# Mutating a helical minibinder against an octopus protein

The starting design is a 66-residue minibinder with two helices, both lying against a largely helical target: the alpha-2-macroglobulin receptor-associated protein-like protein of Octopus vulgaris, or possibly one domain of it.

Target sequence: MEDDREVTHNNLGSDDELRLVHKEFKVKNKEMKAVHRELNKKFDGLTKQVNEGKVDEDFTDFRVYQLYAMAKKTAMSKNELENFKEELKSFQQRITKHETLKEMVMQSKEYFDKEVDDGKYPKKHTDLVNKANHYEHVVKKHHNELYHRVDSMIFKHTEL

Starting binder: MPLFDLLLDFALALFDFDEEFRESASKSARERGGKARRRADDFIFDSFLTVLQRFRKFFRKLRRRS

Folding the sequences together gives this model.
Amino acid sequence: MEDDREVTHNNLGSDDELRLVHKEFKVKNKEMKAVHRELNKKFDGLTKQVNEGKVDEDFTDFRVYQLYAMAKKTAMSKNELENFKEELKSFQQRITKHETLKEMVMQSKEYFDKEVDDGKYPKKHTDLVNKANHYEHVVKKHHNELYHRVDSMIFKHTEL
Amino acid sequence: MPLFDLLLDFALALFDFDEEFRESASKSARERGGKARRRADDFIFDSFLTVLQRFRKFFRKLRRRS
């Protein structure tokens, strides 16, 4: 099935595409907020908009830290380095999303191992596993792209 | 259990949204950091952390009851 509704329809202007994406997110966001509120009631837990983990306070993943250290050795201007740091924050978030997903898979597996006798897992569990595998691939590609870009800049910078 | 099913549904929907959003942003001429896009990205990320926290809390309660 080809998705003809991709880029070609909404590439006329980023504002129009963002407006469409924003509208879709508003609807889904409302649904997710309702589910989130219901979860909070059942757990008697707290919270709301999550502030836990100051995600951009430090780079906690070695790959991200290494890329930033490499970038500081290039001839990037102050603005270029700031922009690259924003890309690294996005990459760190992607890494964290993948790690979050892997933990959810592990906990879901533990839950269904108690409920399943024949080794068949429900579709929702299998879908979660497939998402984790997809995210692993995406993280690897993203890392390679950032690494090659920075590595190329170091090579040119140290050229005599 | 209806609560765990709800957590799974929310998690799957969240990952689907994340993928659709990133694919759309990647194809929209690489306009990184538009305000609306950044706010949506931050909301999605915070939602991942919230869902994970709920998974952990659910399993802590489950282990203590057994």

The binder's first helix rests hydrophobic side chains near target Y111, F112 and L128, while its aspartates pair with target K97, K124 and K131. Its second helix runs along the target from Q93 to Y111. All structures and binding effects here come from computation, and none has been tested experimentally.

Each mutant is built on the running best, initially the starting design, and compared with it. Mutations, always in the binder, come in pairs, so their separate effects can only be inferred.

## L12V and V51F

Binder L12 lies against target K124, D127 and L128, and binder V51 against target M104. The pair is expected to hurt binding badly. The mutant has no reliable pose, so its contacts are unknown. Valine may be too short at 12, or phenylalanine too bulky at 51.

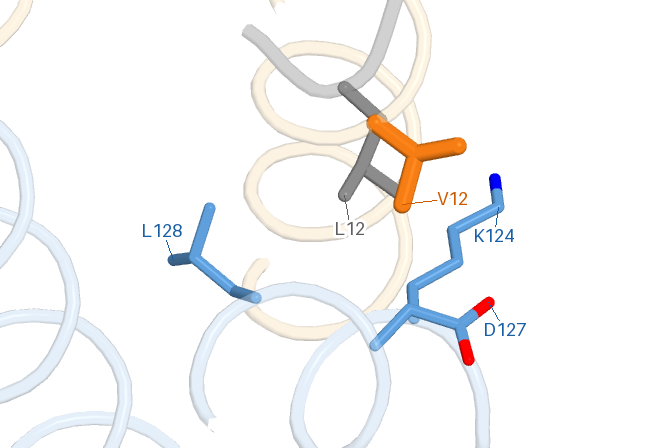
L12V, overlaid on the earlier pose near target K124, D127 and L128, with the old side chain gray, the new one orange and target residues blue. These views use one predicted model apiece and draw its polar contacts as dashes; only those that persist from model to model count as bonds in the text.

## L3V and F55L

Binder L3 touches target K42 and F43, while binder F55 covers target M104 and Q107. Predicted affinity decreases sharply, and the binder cannot be placed with confidence. Both replacements are smaller and may leave hydrophobic surface uncovered.

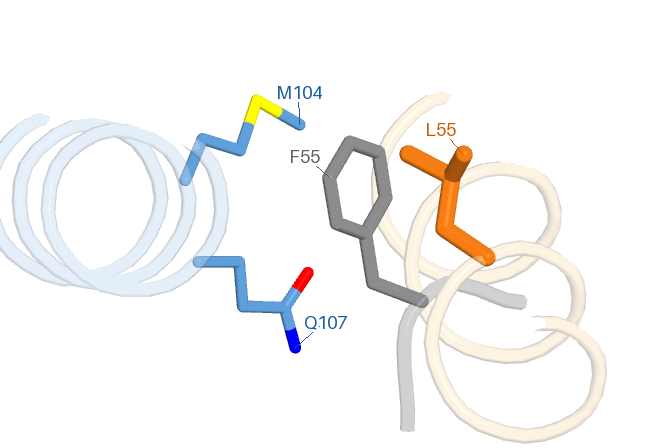
F55L beside target M104 and Q107.

## L3F and R22D

Here L3 gives up its aliphatic side chain beside target K42 and F43. Binder R22 touches target R94, its positive charge close to both R94 and K97. Predicted affinity is essentially unchanged. In a shifted pose, D22 forms a salt bridge with R94, but F3 finds no lasting contact. The gain and loss may cancel.

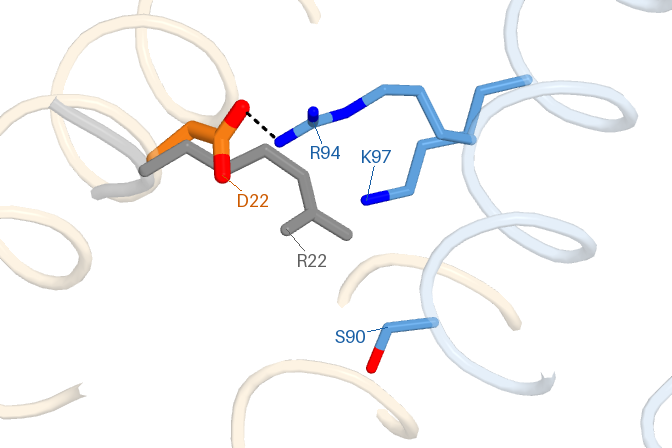
R22D near target S90, R94 and K97.

## F15Y and R22Q

Binder F15 sits among target L101, M104, L128, K131 and Y135, and R22 still faces like charges at target R94 and K97. These mutations are predicted to boost binding, and both are carried forward in the new running best.

The binder shifts. Y15 keeps L101, K131 and Y135, Q22 only grazes the basic pair, and binder R63 gains a salt bridge with target E110. Relief of repulsion may contribute, although R22D also removed the positive charge without a net gain. Tyrosine's hydroxyl may suit this partly polar site.

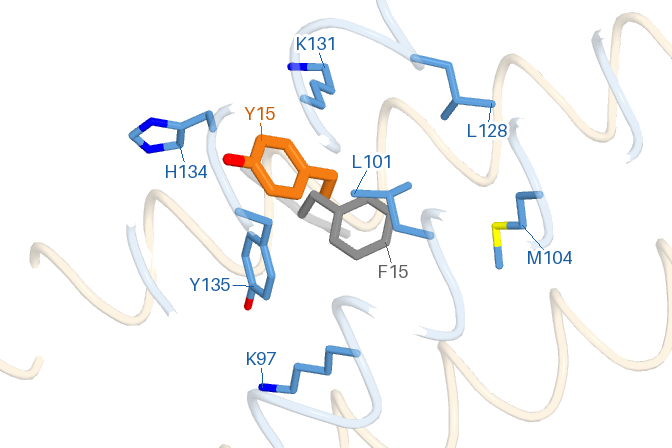
F15Y among target K97, L101, M104, L128, K131, H134 and Y135.

## L12I and F48I

Binder L12 now contacts target K124, D127, L128 and K131, and binder F48 rests on target K97 and T100. The swaps are expected to make little difference. The pose moves, with I12 retaining only K124 and I48 keeping both partners. Isoleucine appears tolerable at both sites, but the running best stays.

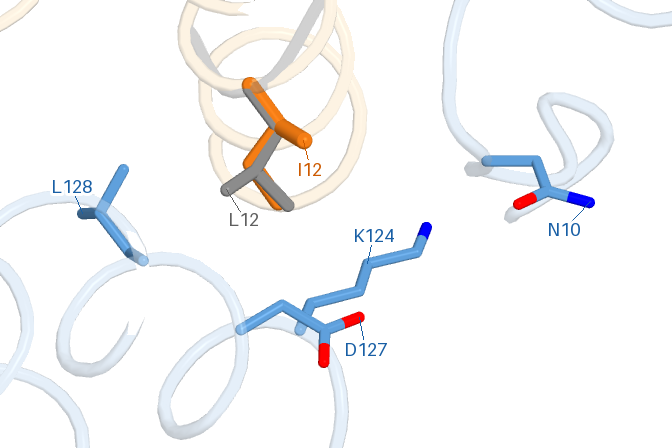
L12I near target K124, D127 and L128, with the old binder overlaid on the new pose.

## L8E and R32S

Binder L8 nestles against target F112 and K124, whereas R32, in the binder's loop, has no regular partner. This mutant is predicted to diminish binding greatly, and no dependable pose emerges. L8E is the likelier cause, since burying a carboxylate against an aromatic ring is costly.

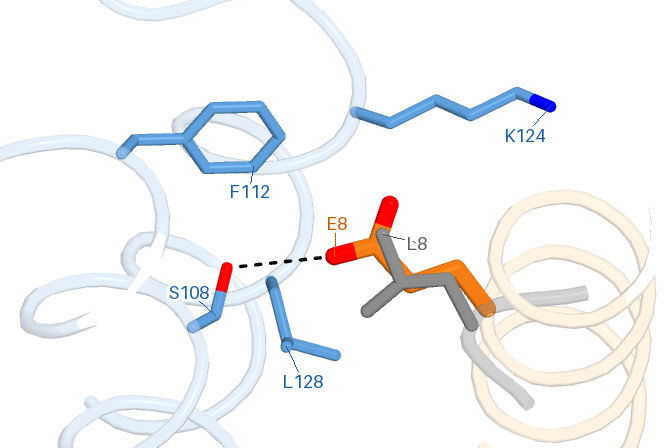
L8E near target S108, F112, K124 and L128.

## F17T and K57R

Binder F17 leans on target M32, and binder K57 makes no consistent target contact. Predicted affinity decreases. After a shift, T17 still touches M32, R57 remains unpaired, and binder F59 picks up target E110. The contacts do not explain the decline, though threonine is smaller and less favorable in a helix.

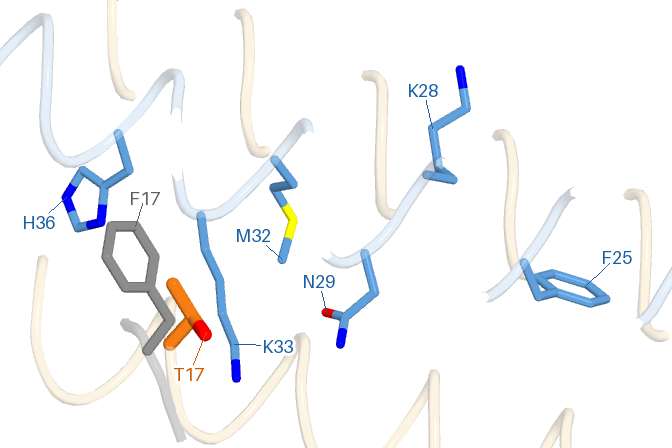
F17T near target F25, K28, N29, M32, K33 and H36.

## D9Q and V51Y

Binder D9 forms a salt bridge with target K124, and V51 meets target M104. Changing them is expected to hurt. Both new residues keep their neighbors in an altered pose, but neutral Q9 cannot make the salt bridge. That loss, or the extra bulk at 51, could account for the result.

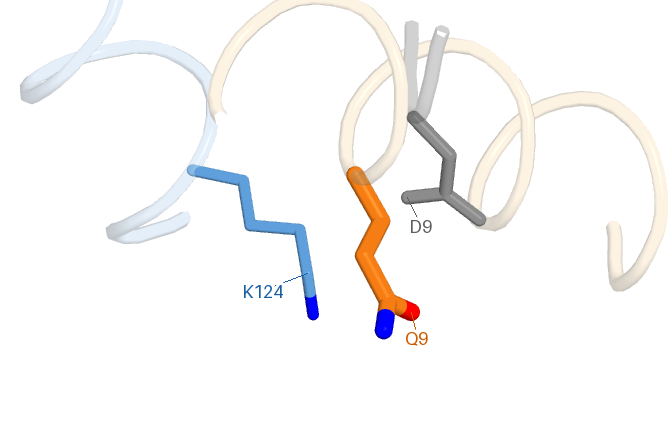
D9Q beside target K124.

## F59V and L62H

Binder F59 lies on target Q107 and Y111, and binder L62 also touches Y111. Predicted affinity increases substantially, and this mutant becomes the running best, carrying both mutations forward.

V59 contacts target Q107 and E110, while H62 just brushes target K114. As the pose adjusts, binder F48 reaches target L101. Less hydrophobic bulk at this end may let the whole second helix settle more snugly.

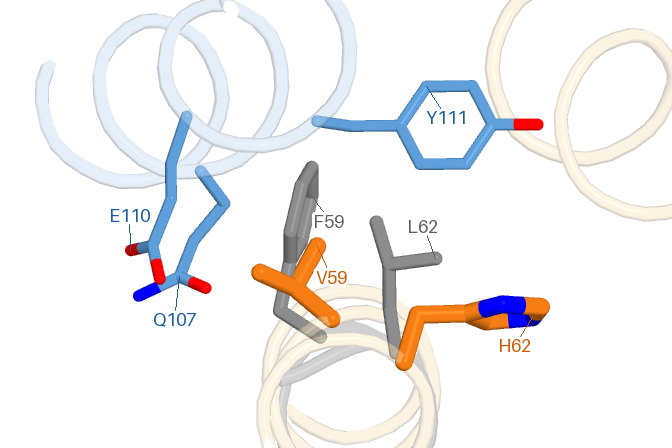
F59V and L62H near target Q107, E110 and Y111, with the old binder overlaid on the new pose.

## L8F and F43H

L8 touches target F112 and K124, and the binder's F43 rests against target N29 and K33. Together the mutations are predicted to diminish binding severely.

F8 adds target S108 and L128, but H43 has no stable contact. The binder moves, gaining some contacts elsewhere, while its F4 loses target S108 and its D9 and L12 lose packing against K124. The larger ring may displace its neighbors, and losing the contacts at 43 may add to the cost.

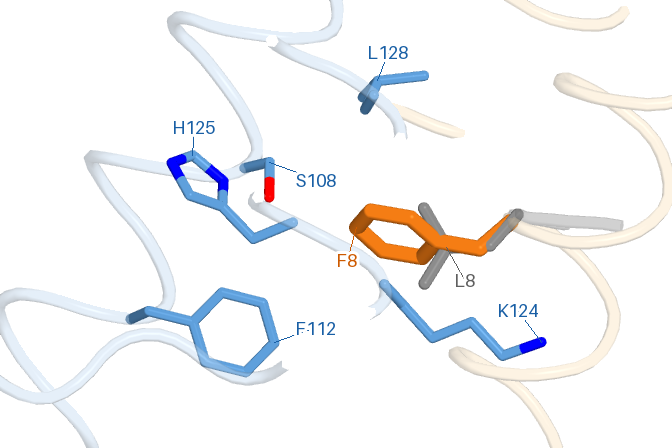
L8F among target S108, F112, K124, H125 and L128, with the old binder overlaid on the new pose.

## L12F and F45W

L12 spans target K124, D127, L128 and K131, while binder F45 covers target Q93, T96 and K97. A large decrease in predicted affinity follows. In the shifted pose, F12 loses K124 and W45 keeps only Q93. Binder D42 also loses its hydrogen bond to Q93. New hydrogen bonds form elsewhere, but the bigger side chains seem to fit poorly.

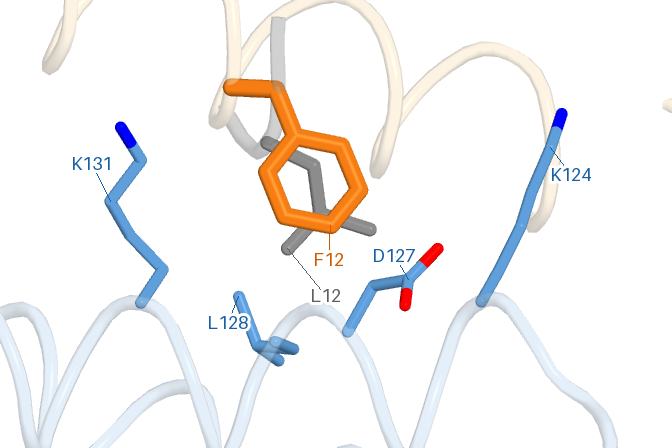
L12F near target K124, D127, L128 and K131.

## D9W and L52S

D9 pairs with target K124, and binder L52 sits against target T100, E103 and M104. This combination is expected to hurt considerably. W9 touches K124 without a salt bridge, S52 hardly reaches the leucine's former partners, and binder F48 loses target T100 and L101. Binder Y15 gains hydrogen bonds to the target backbone, apparently too little to offset the lost charge pairing and packing.

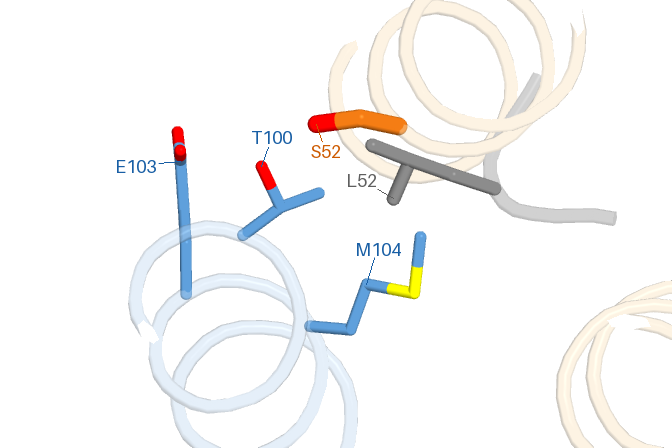
L52S beside target T100, E103 and M104.

## F4Y and V51Y

Binder F4 fits against target S108, Y111 and F112, and V51 against target M104. Predicted affinity decreases steeply. The binder shifts, leaving Y4 with only Y111 and Y51 without a steady partner, and binder F48 and L52 also lose contacts. Every mutant with a ring at 51 has fared worse, suggesting limited room, though the added hydroxyl at 4 may share the blame.

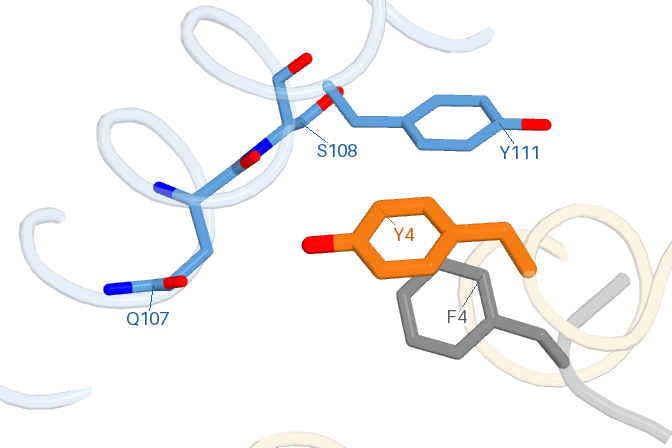
F4Y near target Q107, S108 and Y111, with the old binder overlaid on the new pose.

## F45Y and F58L

F45 contacts target Q93, T96 and K97, and binder F58 lies against target Y111. The mutant is predicted to diminish binding. In the new pose Y45 keeps the same partners and binder R38 hydrogen-bonds to target S90, but L58 loses Y111 and binder F48 loses target L101. The missing aromatic contact at 58 is a plausible cause.

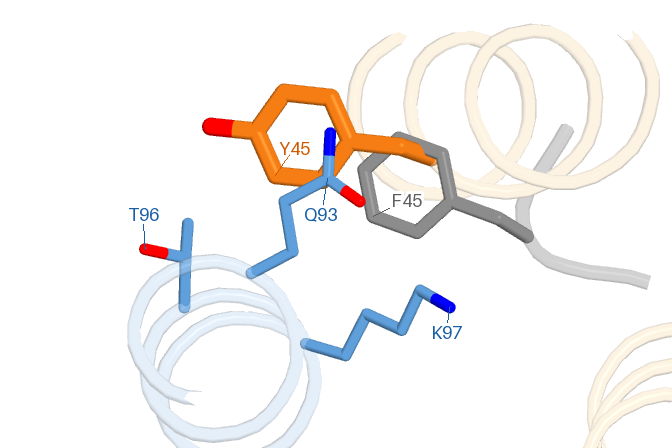
F45Y beside target Q93, T96 and K97.

## F4W and R56G

F4 touches target S108, Y111 and F112, while binder R56 makes a salt bridge with target E103. Replacing them is expected to hurt a great deal. W4 retains its partners as the pose shifts, but G56 merely skims target Q107, and F48 again loses target L101. Glycine removes the salt bridge and may loosen the helix, though tryptophan could also crowd its site.

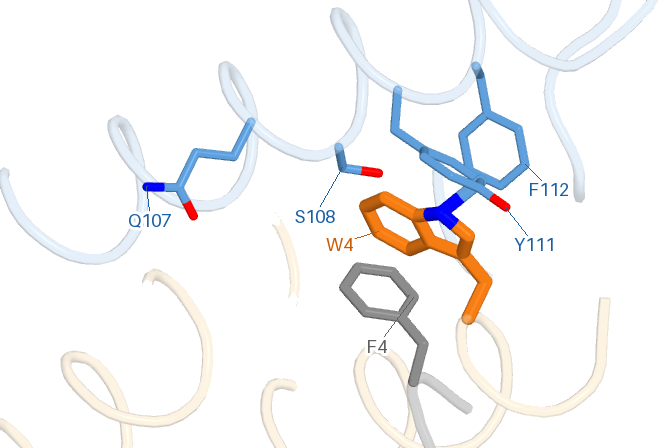
F4W among target Q107, S108, Y111 and F112, with the old binder overlaid on the new pose.

## A11K and V59F

Binder A11 lightly touches target M104 and L128, and V59 contacts target Q107 and E110. Predicted affinity decreases drastically, with no trustworthy pose. Restoring F59 may undo some of the earlier gain, but designs carrying it could still be placed. Suspicion therefore falls on K11, a long, charged side chain in a hydrophobic spot.

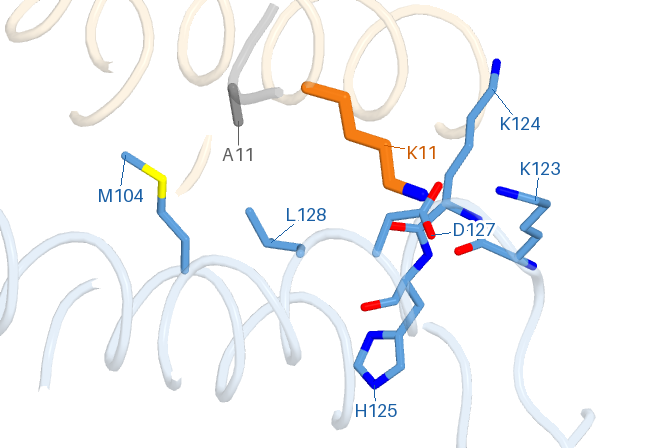
A11K, overlaid on the earlier pose near target M104, K124, H125, D127 and L128.

## L6G and F55M

Binder L6 has no persistent target contact at this stage, and F55 covers target M104 and Q107. Binding is predicted to stay about level, so the running best is retained. The pose shifts, G6 remains out of contact, and M55 keeps both partners. Flexible methionine may fill the ring's space better than branched leucine, though neither was tried alone.

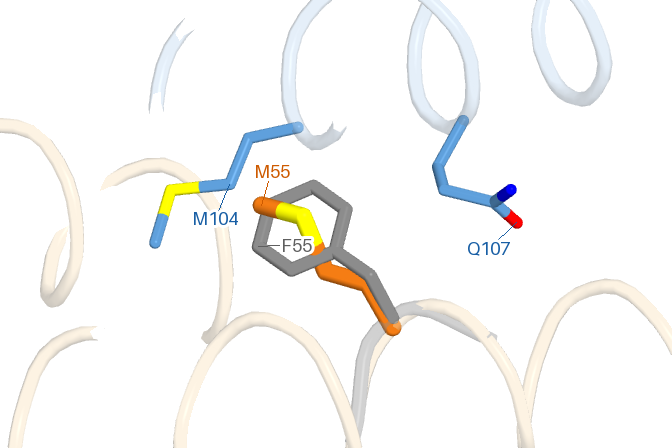
F55M beside target M104 and Q107, with the old binder overlaid on the new pose.

## What the predictions favor

The best design overall carries F15Y, R22Q, F59V and L62H. Its modeled interface is confident, and its predicted affinity is far above the starting design's.

Final binder: MPLFDLLLDFALALYDFDEEFQESASKSARERGGKARRRADDFIFDSFLTVLQRFRKFVRKHRRRS

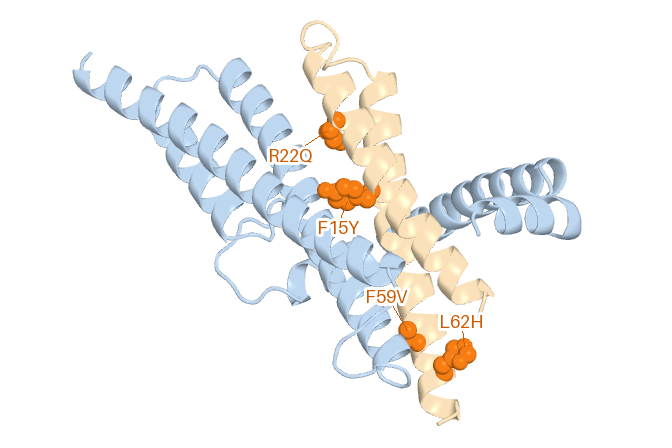
The final complex, with the target pale blue, the binder pale orange and side chains that differ from the start as orange spheres.

The predictions favor closely fitted hydrophobic side chains flanked by complementary charges. On the binder's first helix, that means phenylalanine at 4 and leucine at 8 around target F112, leucine or isoleucine at 12, and tyrosine at 15 near target L101 and Y135. Aspartates at 5, 9, 16 and 18 meet target K124, K131 and K97, while glutamine at 22 avoids repulsion from target R94 and K97.

On the second helix, the predictions favor phenylalanine at 43, 45 and 58, and phenylalanine or isoleucine at 48. V51, L52 and phenylalanine or methionine at 55 surround target M104. Arginines at 56 and 63 pair with target E103 and E110, and V59 with H62 suits the helix end.

Because every mutant changes two positions, the cautions are tentative. Avoid charges at 8 and 11, larger side chains at 4, 8 and 51, a ring at 12, tryptophan at 45, shrinking L52, and removing the salt bridges at 9 and 56.